Redesigning a nanobody against an Asgard MoaD/ThiS family protein

The target was a MoaD/ThiS family protein from the Asgard group, possibly a single domain of it: MKVTFSFKGSIFGQKEDLEFNFKEQTTVLEAFRLLIQEIPSLKPLIFEGENSLRSDILVMVNQTDVIAMGLLDSPLKEGQEITVLPLAHGGG

The starting nanobody, numbered sequentially along its chain, was: QVQLQESGGGLVMTGGSLRLSCAVSGRTFNLYFMAWFRQAPGKEREFVSGMKLSDGRTYSADSVKDRFTISRDKTKNTVYLQMNSLKPEDTAVYYCAAAIYFRKRGYDLPEHYRYWGQGTQVTVSS

Computed backbone of the complex, before any changes:
Amino acid sequence: MKVTFSFKGSIFGQKEDLEFNFKEQTTVLEAFRLLIQEIPSLKPLIFEGENSLRSDILVMVNQTDVIAMGLLDSPLKEGQEITVLPLAHGGG
Amino acid sequence: QVQLQESGGGLVMTGGSLRLSCAVSGRTFNLYFMAWFRQAPGKEREFVSGMKLSDGRTYSADSVKDRFTISRDKTKNTVYLQMNSLKPEDTAVYYCAAAIYFRKRGYDLPEHYRYWGQGTQVTVSS
């Protein structure tokens, strides 16, 4: 199952998209766990606990904010893009 | 846990051929891209050829593009580098590398690969 991570913001240190092949039924949260196992520098930028993502980032899957909607345990689908960006607060 | 073991290196005459093998074991389901790198004495490790495992698309350094071919045998869980028309400047330690993701522009950089074999020596004599 092909899934792409897209990072919007220099803070993440990723200059290009990352394509992954995940098992069927892999959830959004499981995908992030695999990501930080392979790129540990992302862990403090994305996670604030073992099973929680930081509240100061936006994670979009299929135009849905999966953190705000409580959808981290939702399975991913073939060809989806996970977009990660920092939340903007009043100007920048 | 992914483990890579290269084999097939050795001494060969200029103009000769070798086929390198990279046996892959462990949790291989998530592997997405595999590549060959090489390192000659006194030089940095450089990209040779790579393959996206999902669709078989290959990438090769210009210096070897017409002479080296990367391929895969899914049934043996093995990746090969067929090296033809070998030259003395191909003398190096050849490394197999693997990643669970693909970078469109960064696939030729060693720091983007988490899993490495121990290397196999290729020596091309004149």

All structures and binding effects were computed rather than measured, and they may be mistaken.

The first design, Y101W/R114W, ranked lower than the starting nanobody. In the binder's CDR3, Tyr101 had rested against the target's Leu18, Phe20, Glu38 and Ile39, while Arg114 had formed a salt bridge with Glu38 and a hydrogen bond to the backbone of Gln37. With both tryptophans present, no reliable binding mode emerged. Added bulk or lost charge could have been responsible.

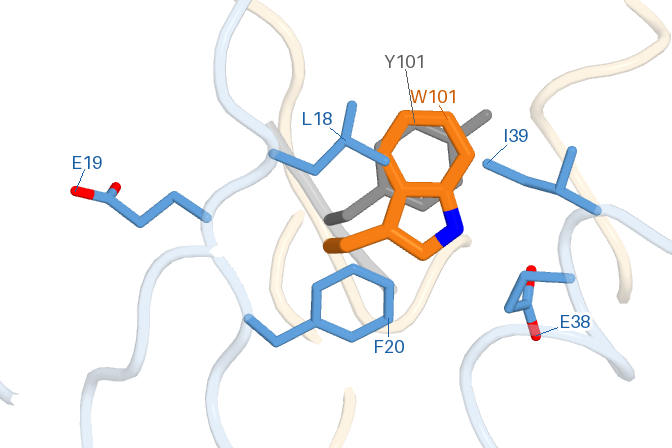
Y101W near the target's Leu18, Phe20, Glu38 and Ile39, with the old side chain in gray, the new one in orange and target residues in blue. Here and below, any dashes link polar atoms that lie close in one sampled model; the text follows the consensus of the predictions, so the two can differ.

The single replacement R114K was predicted to bind more tightly, and it became the incumbent. Lysine kept the salt bridge to the target's helical Glu38 but gave up arginine's hydrogen bond to Gln37. In CDR1, the binder's Phe29 gained a backbone hydrogen bond to the target's Asn21. The slimmer cation may have preserved the charge pair while letting the nanobody settle differently.

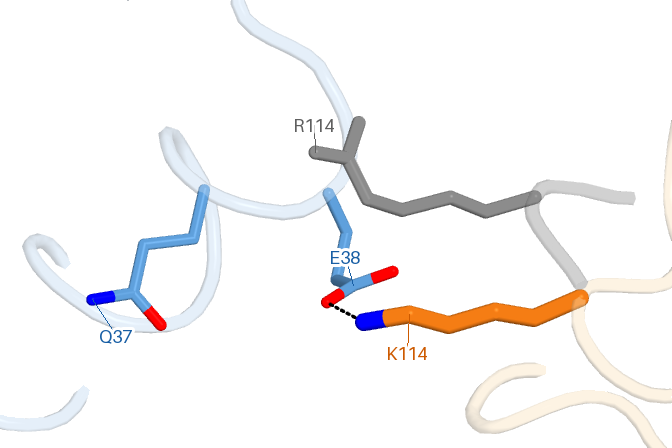
R114K beside the target's Gln37 and Glu38.

F102P ranked far lower than the incumbent. Phe102 in CDR3 had lain against Glu19, on a strand of the target, and the two backbones had shared a hydrogen bond. Proline has no amide hydrogen to donate and restricts the shape of the chain. It probably disrupted this pairing, which would explain why the variant could not be placed with confidence.

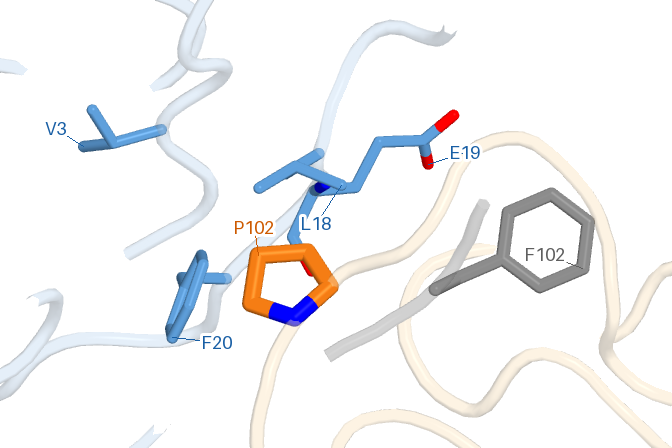
F102P laid onto the earlier design's pose, near the target's Leu18, Glu19 and Phe20.

For N30R/Y32Q/K114R, the predicted effect was negative. In CDR1, Arg30 reached the target's Leu34, where Asn30 had only grazed Asn21 and Phe22. Gln32 still touched Asn21 but lacked the tyrosine's contacts with Glu19 and Phe20. The restored Arg114 paired with Glu38, and the backbone bond from the binder's Phe29 disappeared. Because this design undid the favorable R114K, the CDR1 replacements were not necessarily at fault.

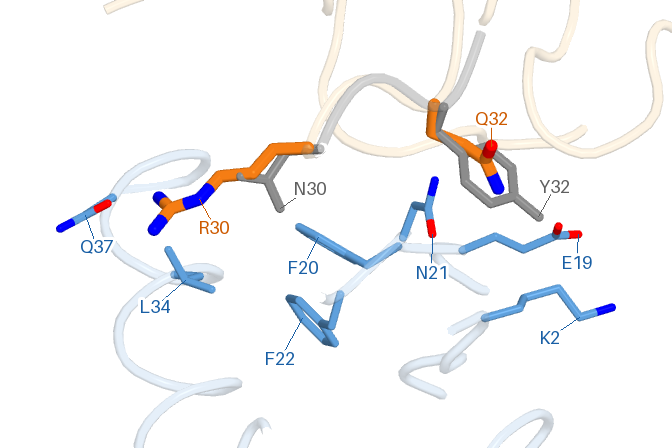
Y32Q and N30R near the target's Glu19, Phe20, Asn21 and Leu34.

F29W/F102I/R105S was predicted to bind much more weakly, and its orientation on the target was uncertain. In the incumbent, Phe29 had leaned on the target's Lys23, Phe102 on Glu19, and Arg105 had made a salt bridge with Glu16. Serine could not supply that charge, and the branched isoleucine may have altered the backbone pairing at 102, but the effects could not be separated.

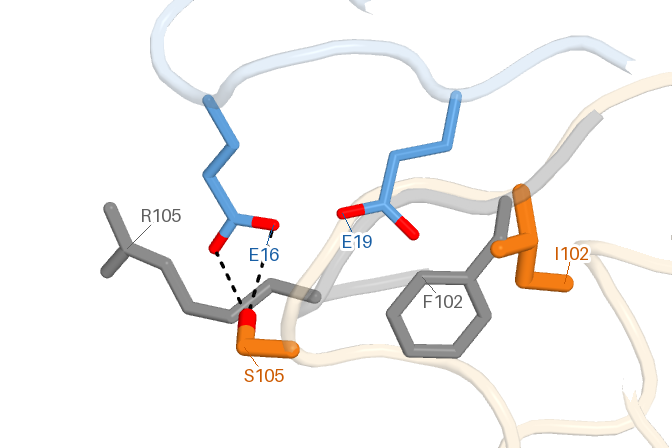
F102I and R105S with the target's Glu16 and Glu19.

L31A/I100L/Y101R also ranked far lower, with no dependable model of the complex. The binder's Leu31 had scarcely met the target's Asn21, and Ile100 had touched Glu38. The most drastic chemical change was at 101, where a long cation replaced a ring lying among the target's nonpolar Leu18, Phe20 and Ile39. That mismatch was a plausible cause, though it was not tested alone.

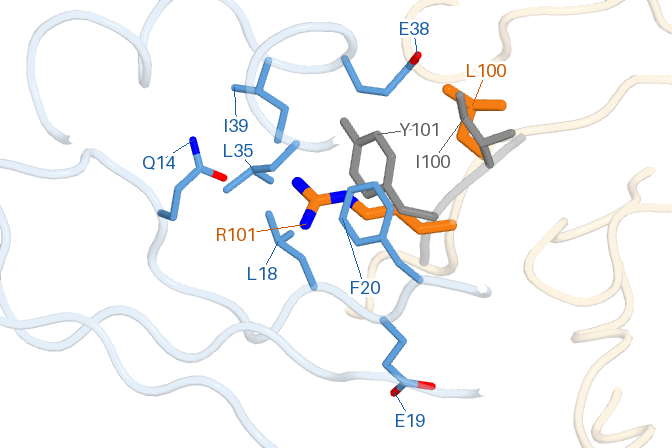
Y101R and I100L laid onto the earlier design's pose, near the target's Leu18, Phe20, Glu38 and Ile39.

The predicted effect of Y101W/R103Y was strongly negative. The binder's Tyr101 and Arg103 had both contacted the target's Leu18, and with larger rings in this stretch of CDR3, no convincing arrangement was found. Tryptophan at 101 had now appeared in two lower-ranking designs, which suggested crowding, although each had carried another replacement.

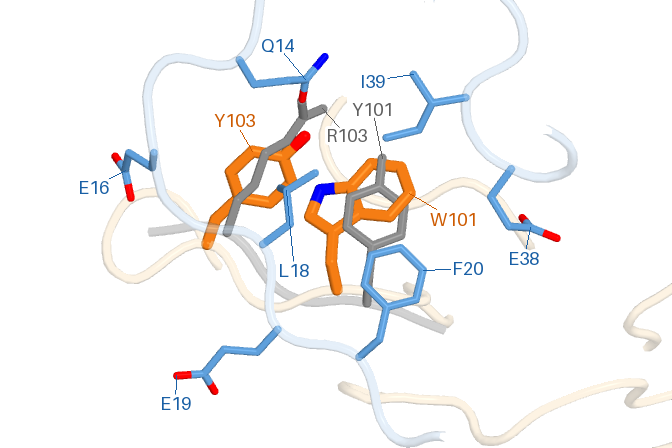
Y101W and R103Y around the target's Glu16, Leu18 and Phe20.

Y101N/K104S ranked far below the incumbent, and its binding mode was unresolved. The binder's Lys104 had made only a glancing contact with the target's Glu16, while Tyr101 had spanned the surface from Leu18 to Ile39. Both replacements were smaller, neutral and polar. Either the lost ring or the lost positive charge near an acidic loop might have mattered.

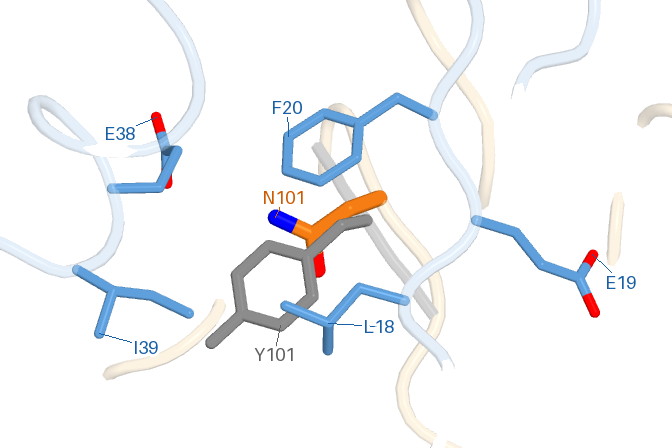
Y101N with the target's Leu18, Phe20, Glu38 and Ile39.

F29D/I100V left the ranking essentially unchanged, so the incumbent stayed. The binder's Asp29 kept the backbone hydrogen bond to the target's Asn21 and exchanged the ring's packing against Lys23 for a salt bridge with it. Val100 touched Glu38 as isoleucine had. Both positions appeared to tolerate smaller side chains, and the new charge pair brought no evident net gain.

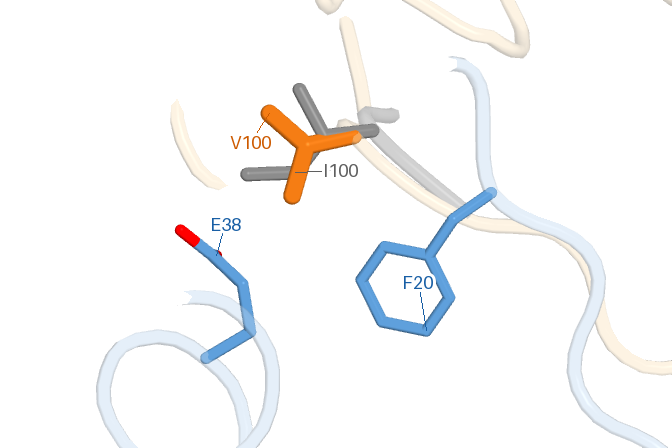
I100V beside the target's Phe20 and Glu38.

F29W/Y32R/F102I was predicted to bind far more weakly and yielded no trustworthy complex. All three original rings had lain along one stretch of the target: Phe29 at Lys23, Tyr32 across Glu19 to Asn21, and Phe102 at Glu19. F29W and F102I had shared a steep fall before, which cast suspicion on that pair without distinguishing between them.

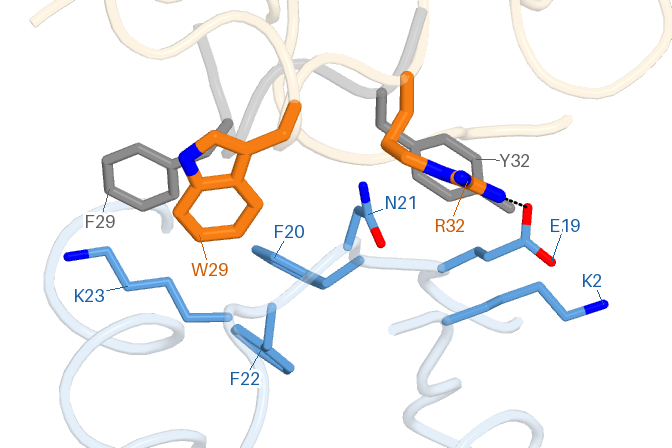
Y32R and F29W along the target's Glu19, Phe20, Asn21 and Lys23.

R105Y/K114Y ranked lower. The tyrosines still touched the target's Glu16 and Glu38, respectively, but both salt bridges were gone, as was the backbone bond from the binder's Phe29. New hydrogen bonds joined the binder's Tyr105 and Gly106 to Glu16 and its Tyr115 to Glu38, and Ile100 reached the target's Leu34. These gains apparently did not make up for removing cations from two acidic sites.

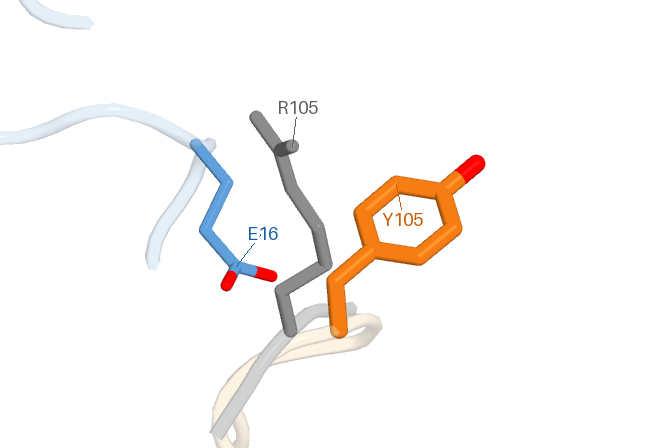
R105Y beside the target's Glu16.

With K52H/R103V/K104R, the predicted effect was strongly negative, and the nanobody had no well-defined position. Lys52 in CDR2 had formed a salt bridge with the target's Glu19, which a shorter, mostly neutral histidine would be unlikely to maintain. Arg103, previously against the target's Leu18, also lost its length and charge, while position 104 stayed positive. Reduced attraction to this acidic surface was one possible explanation.

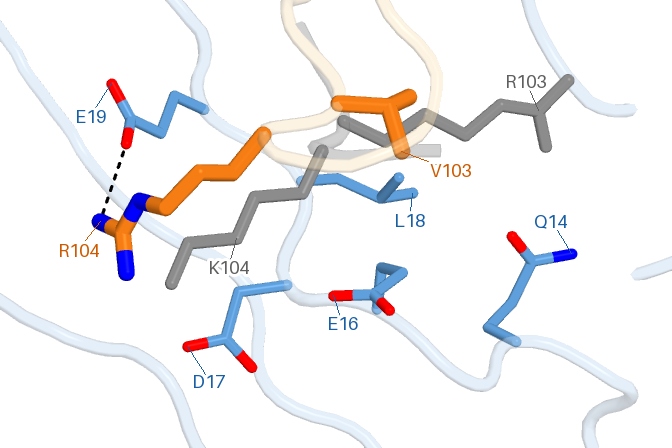
R103V and K104R near the target's Glu16, Asp17 and Leu18.

Y32A/I100A ranked higher and became the new incumbent, retaining Lys114. The binder's Ala32 touched only the target's Phe20, having lost the tyrosine's hydrogen bond to Glu19 and its packing with Glu19 and Asn21. Ala100 still met Glu38. The backbone hydrogen bond to Asn21 passed from the binder's Phe29 to Leu31. Smaller side chains may have allowed the loops to sit more comfortably, since the contacts alone did not explain the gain.

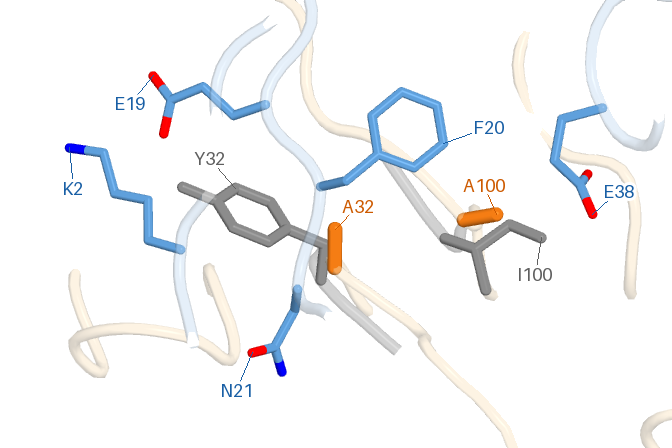
Y32A and I100A with the target's Glu19, Phe20, Asn21 and Glu38.

R27A/K52R/Y101D was predicted to bind much more tightly, and all three replacements were carried forward. The binder's Arg27 had merely brushed the target's Gln37, and alanine made no steady contact. Arg52, like lysine, paired with Glu19 while lying near the target's positive Lys2. Asp101 still touched Leu18 and Phe20, but no longer Glu38 or Ile39.

CDR1 also rearranged. Its Thr28 gained a backbone hydrogen bond to the target's Lys23, and Phe29 settled against Leu34 and Glu38, while the Leu31 bond and the Ala32 packing were lost. This new seating may have produced the gain, but no single replacement could be credited. The ring at 101 was evidently dispensable here, although the contacts did not reveal why this design fared so differently from the one with the similarly sized Asn101.

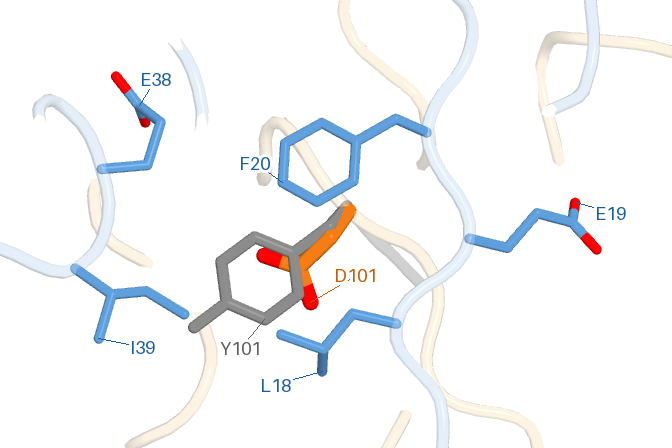
Y101D near the target's Leu18, Phe20, Glu38 and Ile39.

F29I/K114D ranked far lower than this new incumbent. The binder's Ile29 only skimmed the target's Lys23 and Leu34, where phenylalanine had packed against Leu34 and Glu38. Asp114 put a negative charge beside Glu38, losing both the salt bridge and the hydrogen bond that Lys114 had by then formed with the Gln37 backbone. The binder's Tyr115 lost its bond to Glu38, and Ala100 its contact with the target's Phe20. Repulsion and poorer packing probably both contributed.

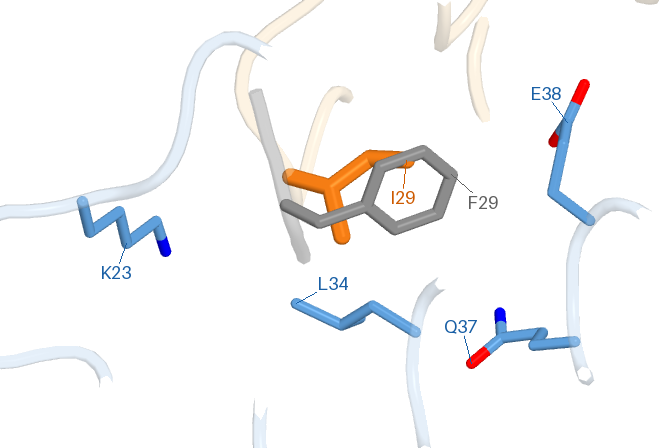
F29I among the target's Lys23, Leu34, Gln37 and Glu38.

On its own, R105G was predicted to bind more weakly. Glycine kept the backbone hydrogen bond to the target's Glu16 but lost arginine's packing there and its bond to the Lys15 backbone. The binder's neighboring Gly106 also let go of Glu16. The arginine side chain thus seemed to help hold this part of CDR3 against the target's loop.

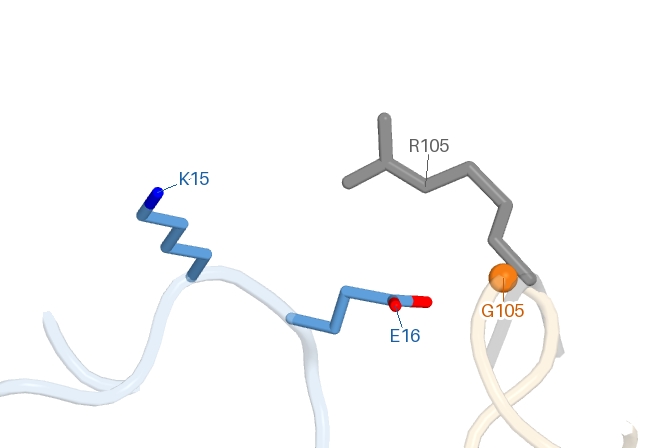
R105G beside the target's Lys15 and Glu16.

The predicted effect of L31E/L53A/R105P was strongly negative, and no credible binding geometry remained. The binder's Leu31 and Leu53 had been only marginally in contact with the target's Asn21, whereas Arg105 had bonded to both Lys15 and Glu16. Proline removed that side chain and also constrained the backbone, making it the likeliest cause, though the other replacements could have contributed.

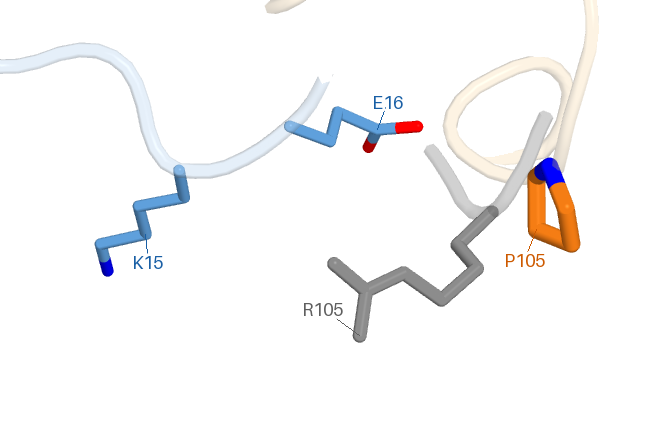
R105P laid onto the earlier design's pose, with the target's Lys15 and Glu16.

A32L, a single replacement, ranked far lower. The binder's Ala32 had sat just within reach of the target's Glu19, Phe20 and Asn21, and with leucine the complex could not be modelled reliably. Since the larger tyrosine had been accommodated earlier, size was not an absolute barrier. More likely, the rearranged interface left little room for a branched side chain.

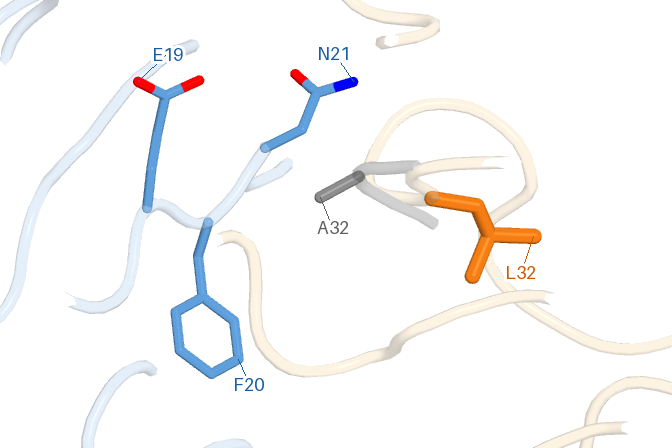
A32L laid onto the earlier design's pose, beside the target's Glu19, Phe20 and Asn21.

N30Q/L31T/S54H was predicted to bind far more weakly. The binder's Gln30 spread across the target's Asn21, Phe22 and Lys23 but lacked the hydrogen bond Asn30 had made to the Asn21 backbone. Thr31 stayed peripheral, and His54 in CDR2 pressed against the target's Lys2. The binder also lost Thr28's bond to Lys23, Phe29's contact with Leu34 and Tyr115's packing with Glu38. The new contacts seemed to come at the cost of displacing CDR1.

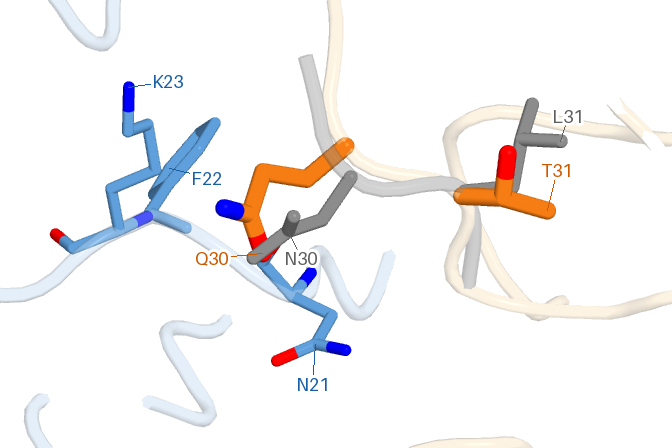
N30Q and L31T along the target's Asn21, Phe22 and Lys23.

The best design overall carried R27A/Y32A/K52R/I100A/Y101D/R114K. It ranked far higher than the starting nanobody, and its interface was predicted with confidence. Its sequence was: QVQLQESGGGLVMTGGSLRLSCAVSGATFNLAFMAWFRQAPGKEREFVSGMRLSDGRTYSADSVKDRFTISRDKTKNTVYLQMNSLKPEDTAVYYCAAAADFRKRGYDLPEHYKYWGQGTQVTVSS

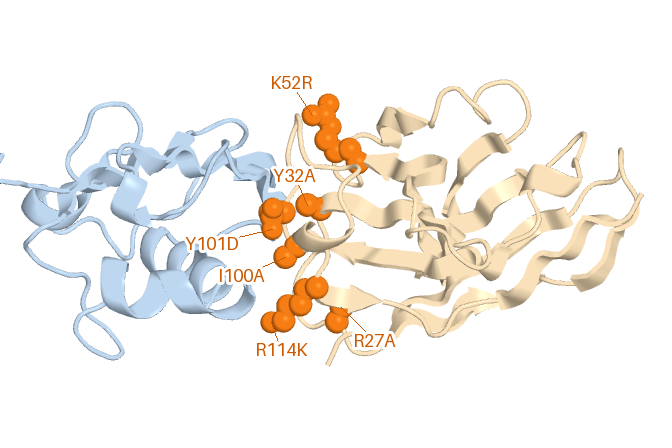
The whole final complex, with the target in pale blue, the binder in pale orange and side chains that differ from the start as orange spheres.

The predictions favored a binder that followed the target's backbone from Lys15 to Lys23 and placed positive charges beside its glutamates. In CDR3, Phe102 paired with the backbone of the target's Glu19, Arg103 lay against Glu16 and Leu18, and Lys104, Arg105 and Gly106 bonded to Glu16 through their backbones, with the long Arg105 side chain reaching Lys15. Arg52 supplied a cation for the target's Glu19. At its Glu38, lysine was preferred to arginine at binder position 114, supported by a hydrogen bond from Tyr115.

In CDR1, the favored arrangement had Thr28 bonding to the target's Lys23, the short amide of Asn30 bonding to the Asn21 backbone, and an aromatic Phe29 against the helix at Leu34 and Glu38. Near the target's Phe20, the predictions favored small binder residues, namely Ala32, Ala100 and Asp101, although these were introduced only in combinations. They argued most directly against proline at 102, leucine at 32 and removal of the side chain at 105. Less certainly, they also disfavored proline at 105, tryptophan at 29 or 101, and an acidic or aromatic residue at 114.